# Side-chain substitutions at a nanobody interface with YqfC

The surface that the nanobody covers on YqfC, a putative sporulation protein from Eubacteriales, consists mainly of β-strands and is largely nonpolar, with a lysine at one side.

Target sequence: MNVPGDVLYGDVLVRLSGNREAIIENYKGILLYTPEEIAVACKKFTLRFCGEHMHIQYFSGSDMKVIGTIETITYVSNGDLCF

Starting nanobody (VHH) sequence: QVQLVESGGGLVQPGGSLRLSCAASGSSFLYIEMGWYRQAPGEQRESVASMDLLGNTNYADSVKGRFTISRDNAKNTVALQMNSLKPEDTAVYYCHAATHYDDELIDYWGQGTQVTVSS

Predicted starting complex, target first:
Amino acid sequence: MNVPGDVLYGDVLVRLSGNREAIIENYKGILLYTPEEIAVACKKFTLRFCGEHMHIQYFSGSDMKVIGTIETITYVSNGDLCF
Amino acid sequence: QVQLVESGGGLVQPGGSLRLSCAASGSSFLYIEMGWYRQAPGEQRESVASMDLLGNTNYADSVKGRFTISRDNAKNTVALQMNSLKPEDTAVYYCHAATHYDDELIDYWGQGTQVTVSS
Repeated sequence: MNVPGDVLYGDVLVRLSGNREAIIENYKGILLYTPEEIAVACKKFTLRFCGEHMHIQYFSGSDMKVIGTIETITYVSNGDLCF
Repeated sequence: QVQLVESGGGLVQPGGSLRLSCAASGSSFLYIEMGWYRQAPGEQRESVASMDLLGNTNYADSVKGRFTISRDNAKNTVALQMNSLKPEDTAVYYCHAATHYDDELIDYWGQGTQVTVSS
């Protein structure tokens, strides 16, 4: 049975349903959580969601679901997050 | 080096109120859970109240309706409003916080603040 390489190697997966839902798999930790900005640490970068009325519907040690209005998703290197 | 600093303990008469506060610092990650434990002499440390990152709360049965936990995720602070205090609430209260990294839960503890309820 084939297992996707991201599952075997721990790469982050983001599954979008329109601009209203995101399921993030294999994240490492949560850096920031506001209705306008959610930042999630991943293996090689930070995944930054910006939008409106966003919230985490559920999270586990490695998976989470974000719902709301998602406007941008940015891959940010290391600690180069904004101010 | 995560540090948890408690404040607000003290001596109070039965029926009185106290508000405990705790500020956590030194982690780049948000605390997925913050809360309070207490330990009376000769007893095991027990959970009093907790709140996760999403706002879900848990309370010990002995404090439900009397204690209220709140937290400010942006400031990494957690507070416990303790009303209608009873002598059996006398204990050292410890702030607790947990972070999660790569499936590992990491717990942090404050040094404790004494709460004494006596006539």

Both chains are numbered sequentially, without an antibody numbering scheme. The nanobody's CDR1 lies along target G29 to Y33, CDR2 rests on Y33, I56 and F59, and CDR3 reaches Y27, K28 and G61. All structures and changes in binding described here come from computation, not measurement. Every substitution is in the nanobody, and each mutant is built on and compared with the running best, initially the starting design.

## 1. L53I

CDR2 residue L53 rests against target Y33 and F59. Its replacement by isoleucine is predicted to be neutral. I53 keeps both partners, although nanobody F29 loses target G29, and L30 loses target L31 and L32. The aromatic patch seems to accept either isomer, and leucine stays.

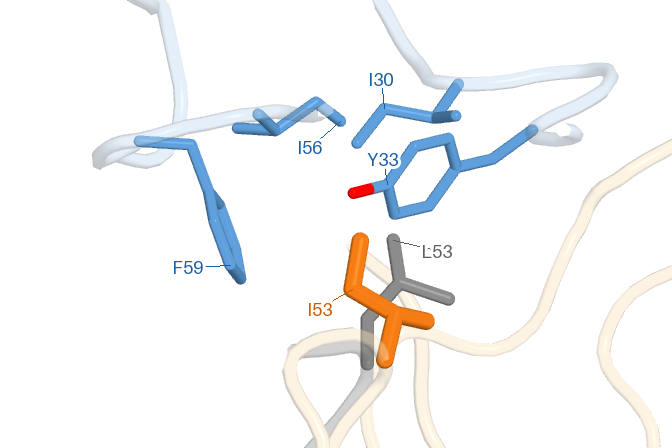
L53I with target I30, Y33, I56 and F59, showing the old side chain in gray, the new one in orange and target residues in blue. Throughout, dashed lines are the polar contacts of just the one model drawn; the text counts only contacts that most of the models share.

## 2. L53Q

Glutamine now replaces the same leucine beside target Y33 and F59. Predicted affinity decreases sharply, and the mutant cannot be placed reliably on the target. A polar amide is probably a poor partner for rings that accommodate both leucine and isoleucine.

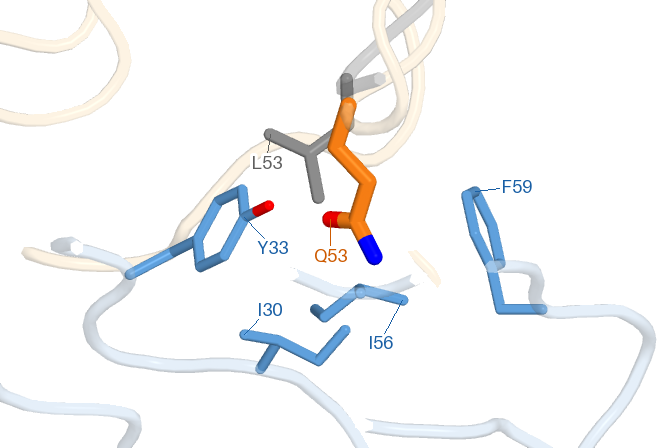
L53Q with target I30, Y33, I56 and F59.

## 3. F29R, I32L and L54F

Nanobody F29 covers target G29, L31 and A41, I32 touches F59, and L54 touches I56 and F59. Changing all three is predicted to be strongly deleterious and leaves the binding geometry uncertain. A charge on a nonpolar surface or crowding around F59 could be responsible, but this mutant cannot separate the causes.

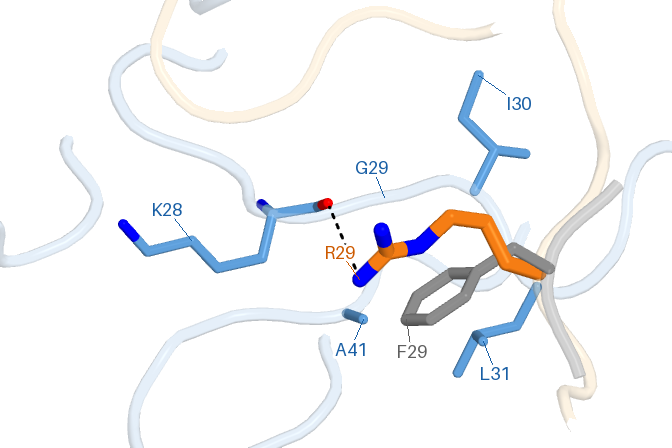
F29R with target K28, G29, I30, L31 and A41.

## 4. F29Y

This substitution adds a hydroxyl to the ring lying over target G29, L31 and A41. Predicted affinity is essentially unchanged. Y29 keeps G29 and L31 but not A41, while nanobody L54 gains target Y33. The shared ring probably supplies the useful packing, and phenylalanine is retained.

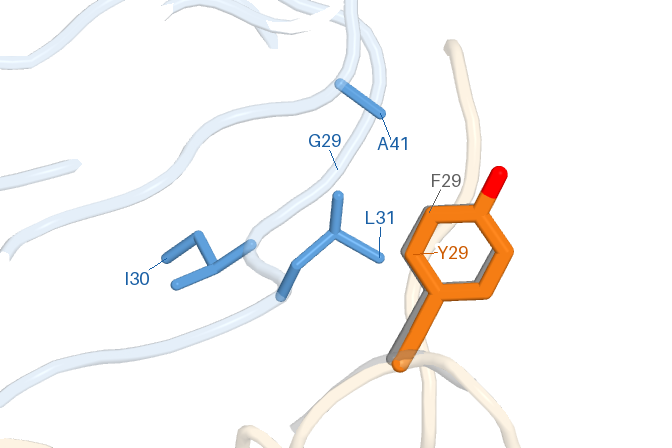
F29Y with target G29, I30, L31 and A41.

## 5. L54P

Proline replaces the CDR2 leucine that contacts target I56 and F59. The change is predicted to be neutral and is not adopted. P54 reaches both residues, suggesting that its compact ring is an adequate nonpolar substitute. Nanobody F29 gains target K28, while CDR3 loses the H100 contact with Y27, the Y101 contact with K28 and the D102 backbone hydrogen bond.

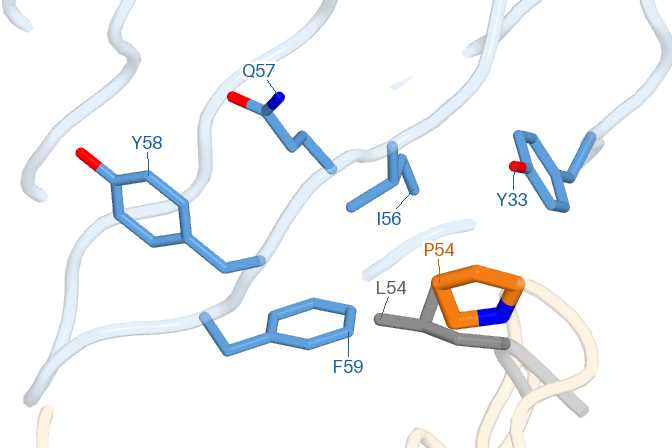
L54P with target Y33, I56, Q57, Y58 and F59.

## 6. D102G

In CDR3, D102 packs against target K28 and joins it through a salt bridge and a backbone-to-backbone hydrogen bond. Glycine here is predicted to destabilize the complex, and no dependable arrangement emerges. Removing the carboxylate rules out the salt bridge, and the added flexibility may also loosen the backbone pairing.

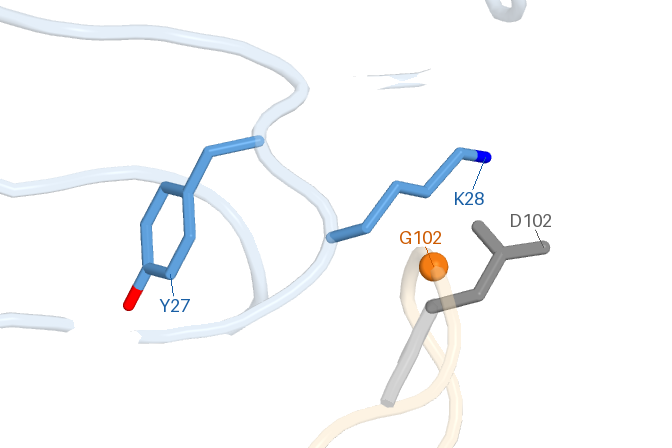
D102G with target Y27 and K28.

## 7. I32P

CDR1 residue I32, which leans on target F59, becomes proline. The substitution is predicted to impair binding, and the mutant's placement is unclear. Proline changes the side-chain shape and restricts the backbone, either of which might disturb the fit against F59.

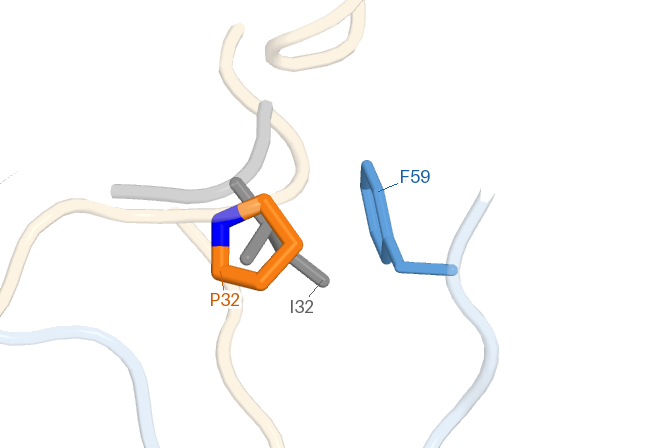
I32P with target F59.

## 8. I32L

Leucine is tried alone in place of the isoleucine touching target F59. Predicted affinity decreases, again without a trustworthy geometry. Since leucine is similar in size and hydrophobicity, the position probably depends on isoleucine's β-branched shape, which proline also lacks. This substitution may explain part of the loss in mutant 3.

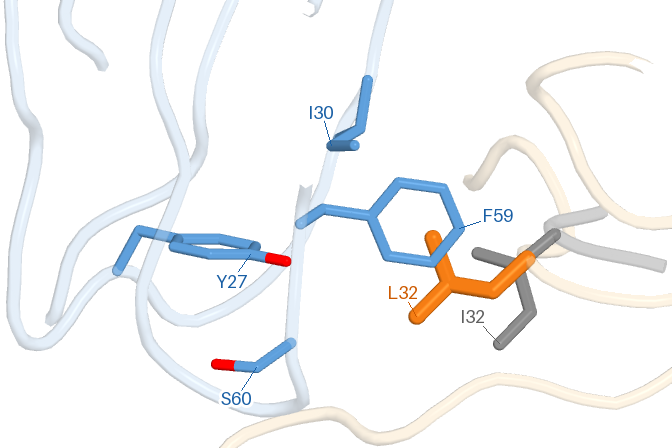
I32L with target Y27, I30, F59 and S60.

## 9. S28E

Nanobody S28 only grazes target L31. Glutamate is predicted to leave binding about the same. E28 is equally peripheral and apparently finds no partner for its charge, so serine remains.

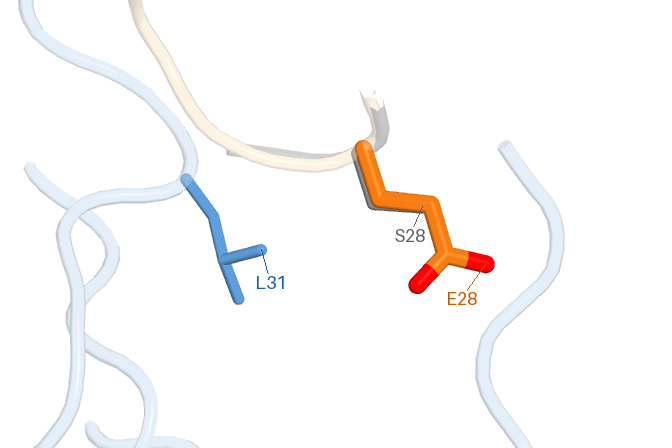
S28E with target L31.

## 10. Y101L

CDR3 residue Y101 lies against target K28 and is exchanged for leucine. This is predicted to diminish binding severely, leaving no well-defined complex. Leucine may fit this loop or the lysine poorly, but the original contact alone does not explain so large a loss.

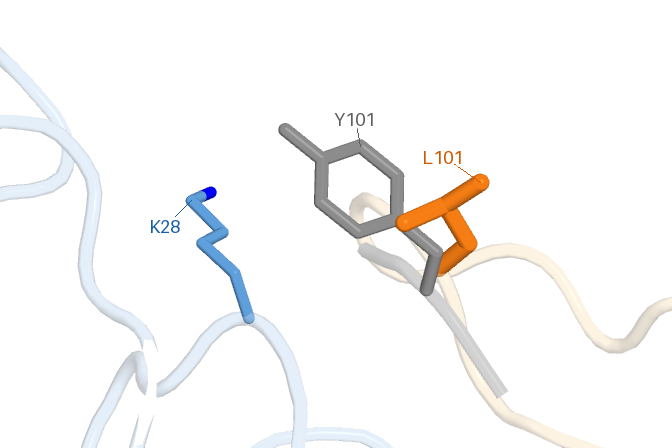
Y101L with target K28.

## 11. L54A

Alanine shortens the side chain that meets target I56 and F59. The substitution is predicted to be deleterious, and the mutant's orientation is uncertain. A methyl group probably covers too little of a patch that both leucine and proline reach.

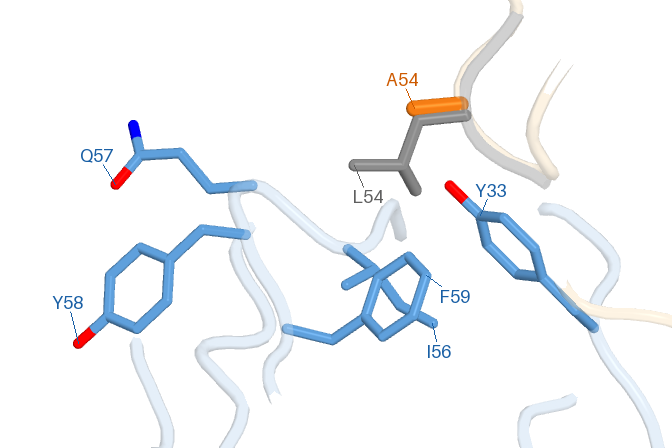
L54A, superimposed on the earlier design's pose, with target Y33, I56, Q57, Y58 and F59.

## 12. L54I

Isoleucine takes the place of the leucine over target I56 and F59. Predicted affinity increases, making this the running best. I54 keeps both partners and nanobody D52 now packs against F59, although H100 loses target Y27. Branching nearer the backbone may seat CDR2 more snugly.

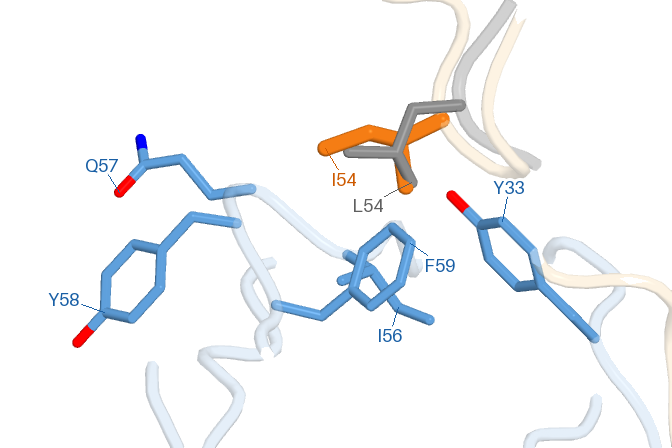
L54I with target Y33, I56, Q57, Y58 and F59.

## 13. D103Q

CDR3 residue D103 has no consistent contact with the target. Glutamine is predicted to boost binding and is carried forward. Q103 reaches target G61 and S62, while nanobody H100 trades its hydrogen bond to the G61 backbone for one to Y27 and packs against Y27 and F59. The longer, uncharged side chain probably settles more readily on this target loop.

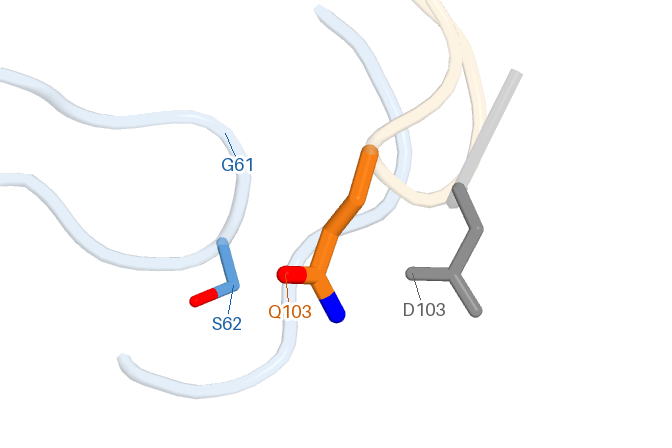
D103Q with target G61 and S62.

## 14. L30V

Nanobody L30 forms a backbone-to-backbone hydrogen bond with target I30 and touches I30, L31, L32 and Y33. Valine is predicted to stabilize the complex and joins the running best. V30 keeps the hydrogen bond but packs only against I30 and L32. The shorter contact list does not explain the gain, though valine's preference for an extended backbone may help it pair with the strand.

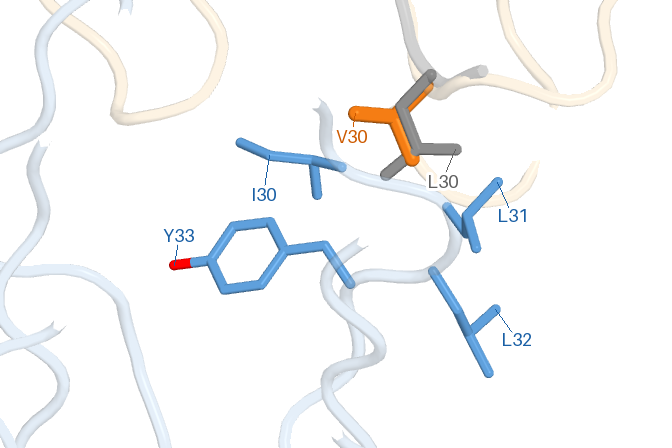
L30V with target I30, L31, L32 and Y33.

## 15. V30T

Threonine puts a hydroxyl in place of one methyl of V30, which is hydrogen-bonded to target I30 and packs against I30 and L32. The mutant is predicted to impair binding, so valine stays. T30 still touches I30 and hydrogen-bonds to the Y33 backbone, but loses the I30 backbone pairing and the L32 contact. Nanobody F29 also loses target G29. With shape nearly conserved, polarity is the likely problem.

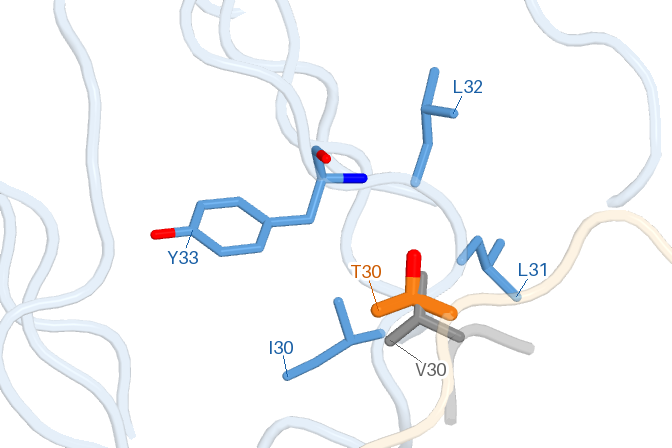
V30T with target I30, L31, L32 and Y33.

## 16. F29Y

Tyrosine is revisited in the current running best, where F29 touches target G29 and L31. It is again predicted to be neutral. Y29 has the same partners, so the hydroxyl appears to add nothing, and phenylalanine is kept.

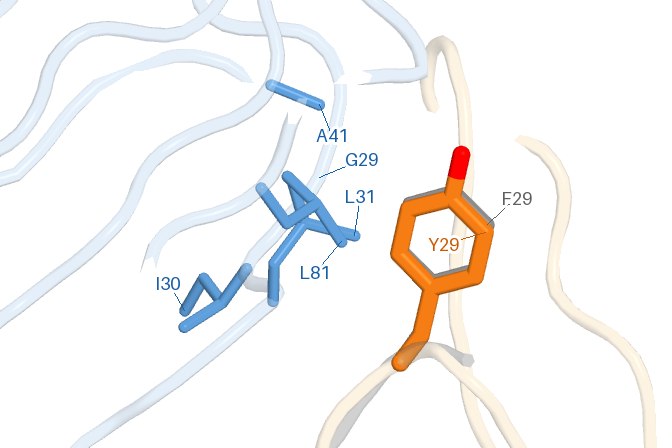
F29Y with target G29, I30, L31, A41 and L81.

## 17. S28R, H100A and Y101I

Nanobody S28 brushes target L31, H100 hydrogen-bonds to Y27 and packs against Y27, F59 and G61, and Y101 rests on K28. Together, the three substitutions are predicted to improve binding, and all are kept. R28 forms a salt bridge with target D80 and packs against L81. A100 only skims K28 and G29, while I101 and nanobody F29 both meet target F83.

Engaging the target's C-terminal loop may outweigh the lost histidine contacts, but no single substitution can be credited. The contrast with Y101L could reflect either isoleucine's shape or the accompanying changes.

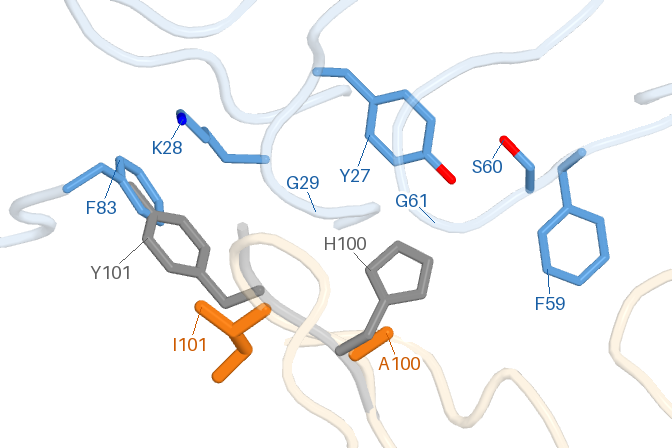
H100A and Y101I with target Y27, K28, G29, F59, S60, G61 and F83.

## The resulting design and the preferences of YqfC

Mutant 17 is the best design overall, carrying S28R, L30V, L54I, H100A, Y101I and D103Q. Its predicted affinity is far higher than that of the starting design, and its interface is modelled with confidence.

Final sequence: QVQLVESGGGLVQPGGSLRLSCAASGSRFVYIEMGWYRQAPGEQRESVASMDLIGNTNYADSVKGRFTISRDNAKNTVALQMNSLKPEDTAVYYCHAATAIDQELIDYWGQGTQVTVSS

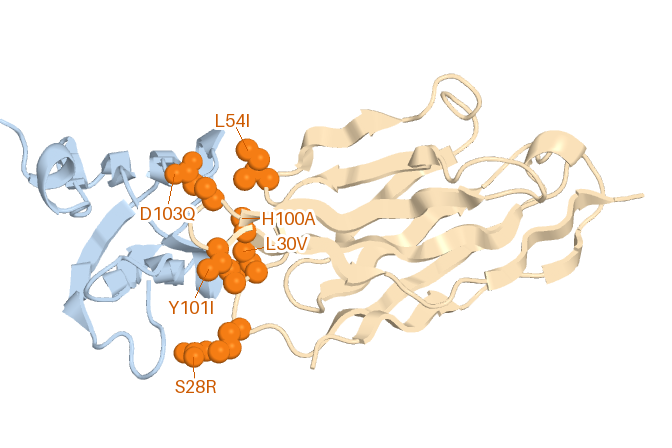
The final complex, with the target in pale blue, the nanobody in pale orange and side chains that differ from the start as orange spheres.

The predictions favor a nonpolar center around target F59, with isoleucine at nanobody position 32, leucine or isoleucine at 53, and isoleucine at 54. Along the target strand from G29 to L32, they favor an aromatic ring at nanobody position 29 and valine at 30, with its backbone paired to target I30.

At the margins, they favor aspartate at 102 opposite target K28 and glutamine at 103 beside G61 and S62. R28, A100 and I101 are supported only as a set, which extends the interface to target D80, L81 and F83.

The predictions argue against polar replacements at 30 and 53, leucine or proline at 32, alanine at 54, glycine at 102, and leucine as a lone change at 101. Even among similar nonpolar residues, this surface appears sensitive to where the side chain branches.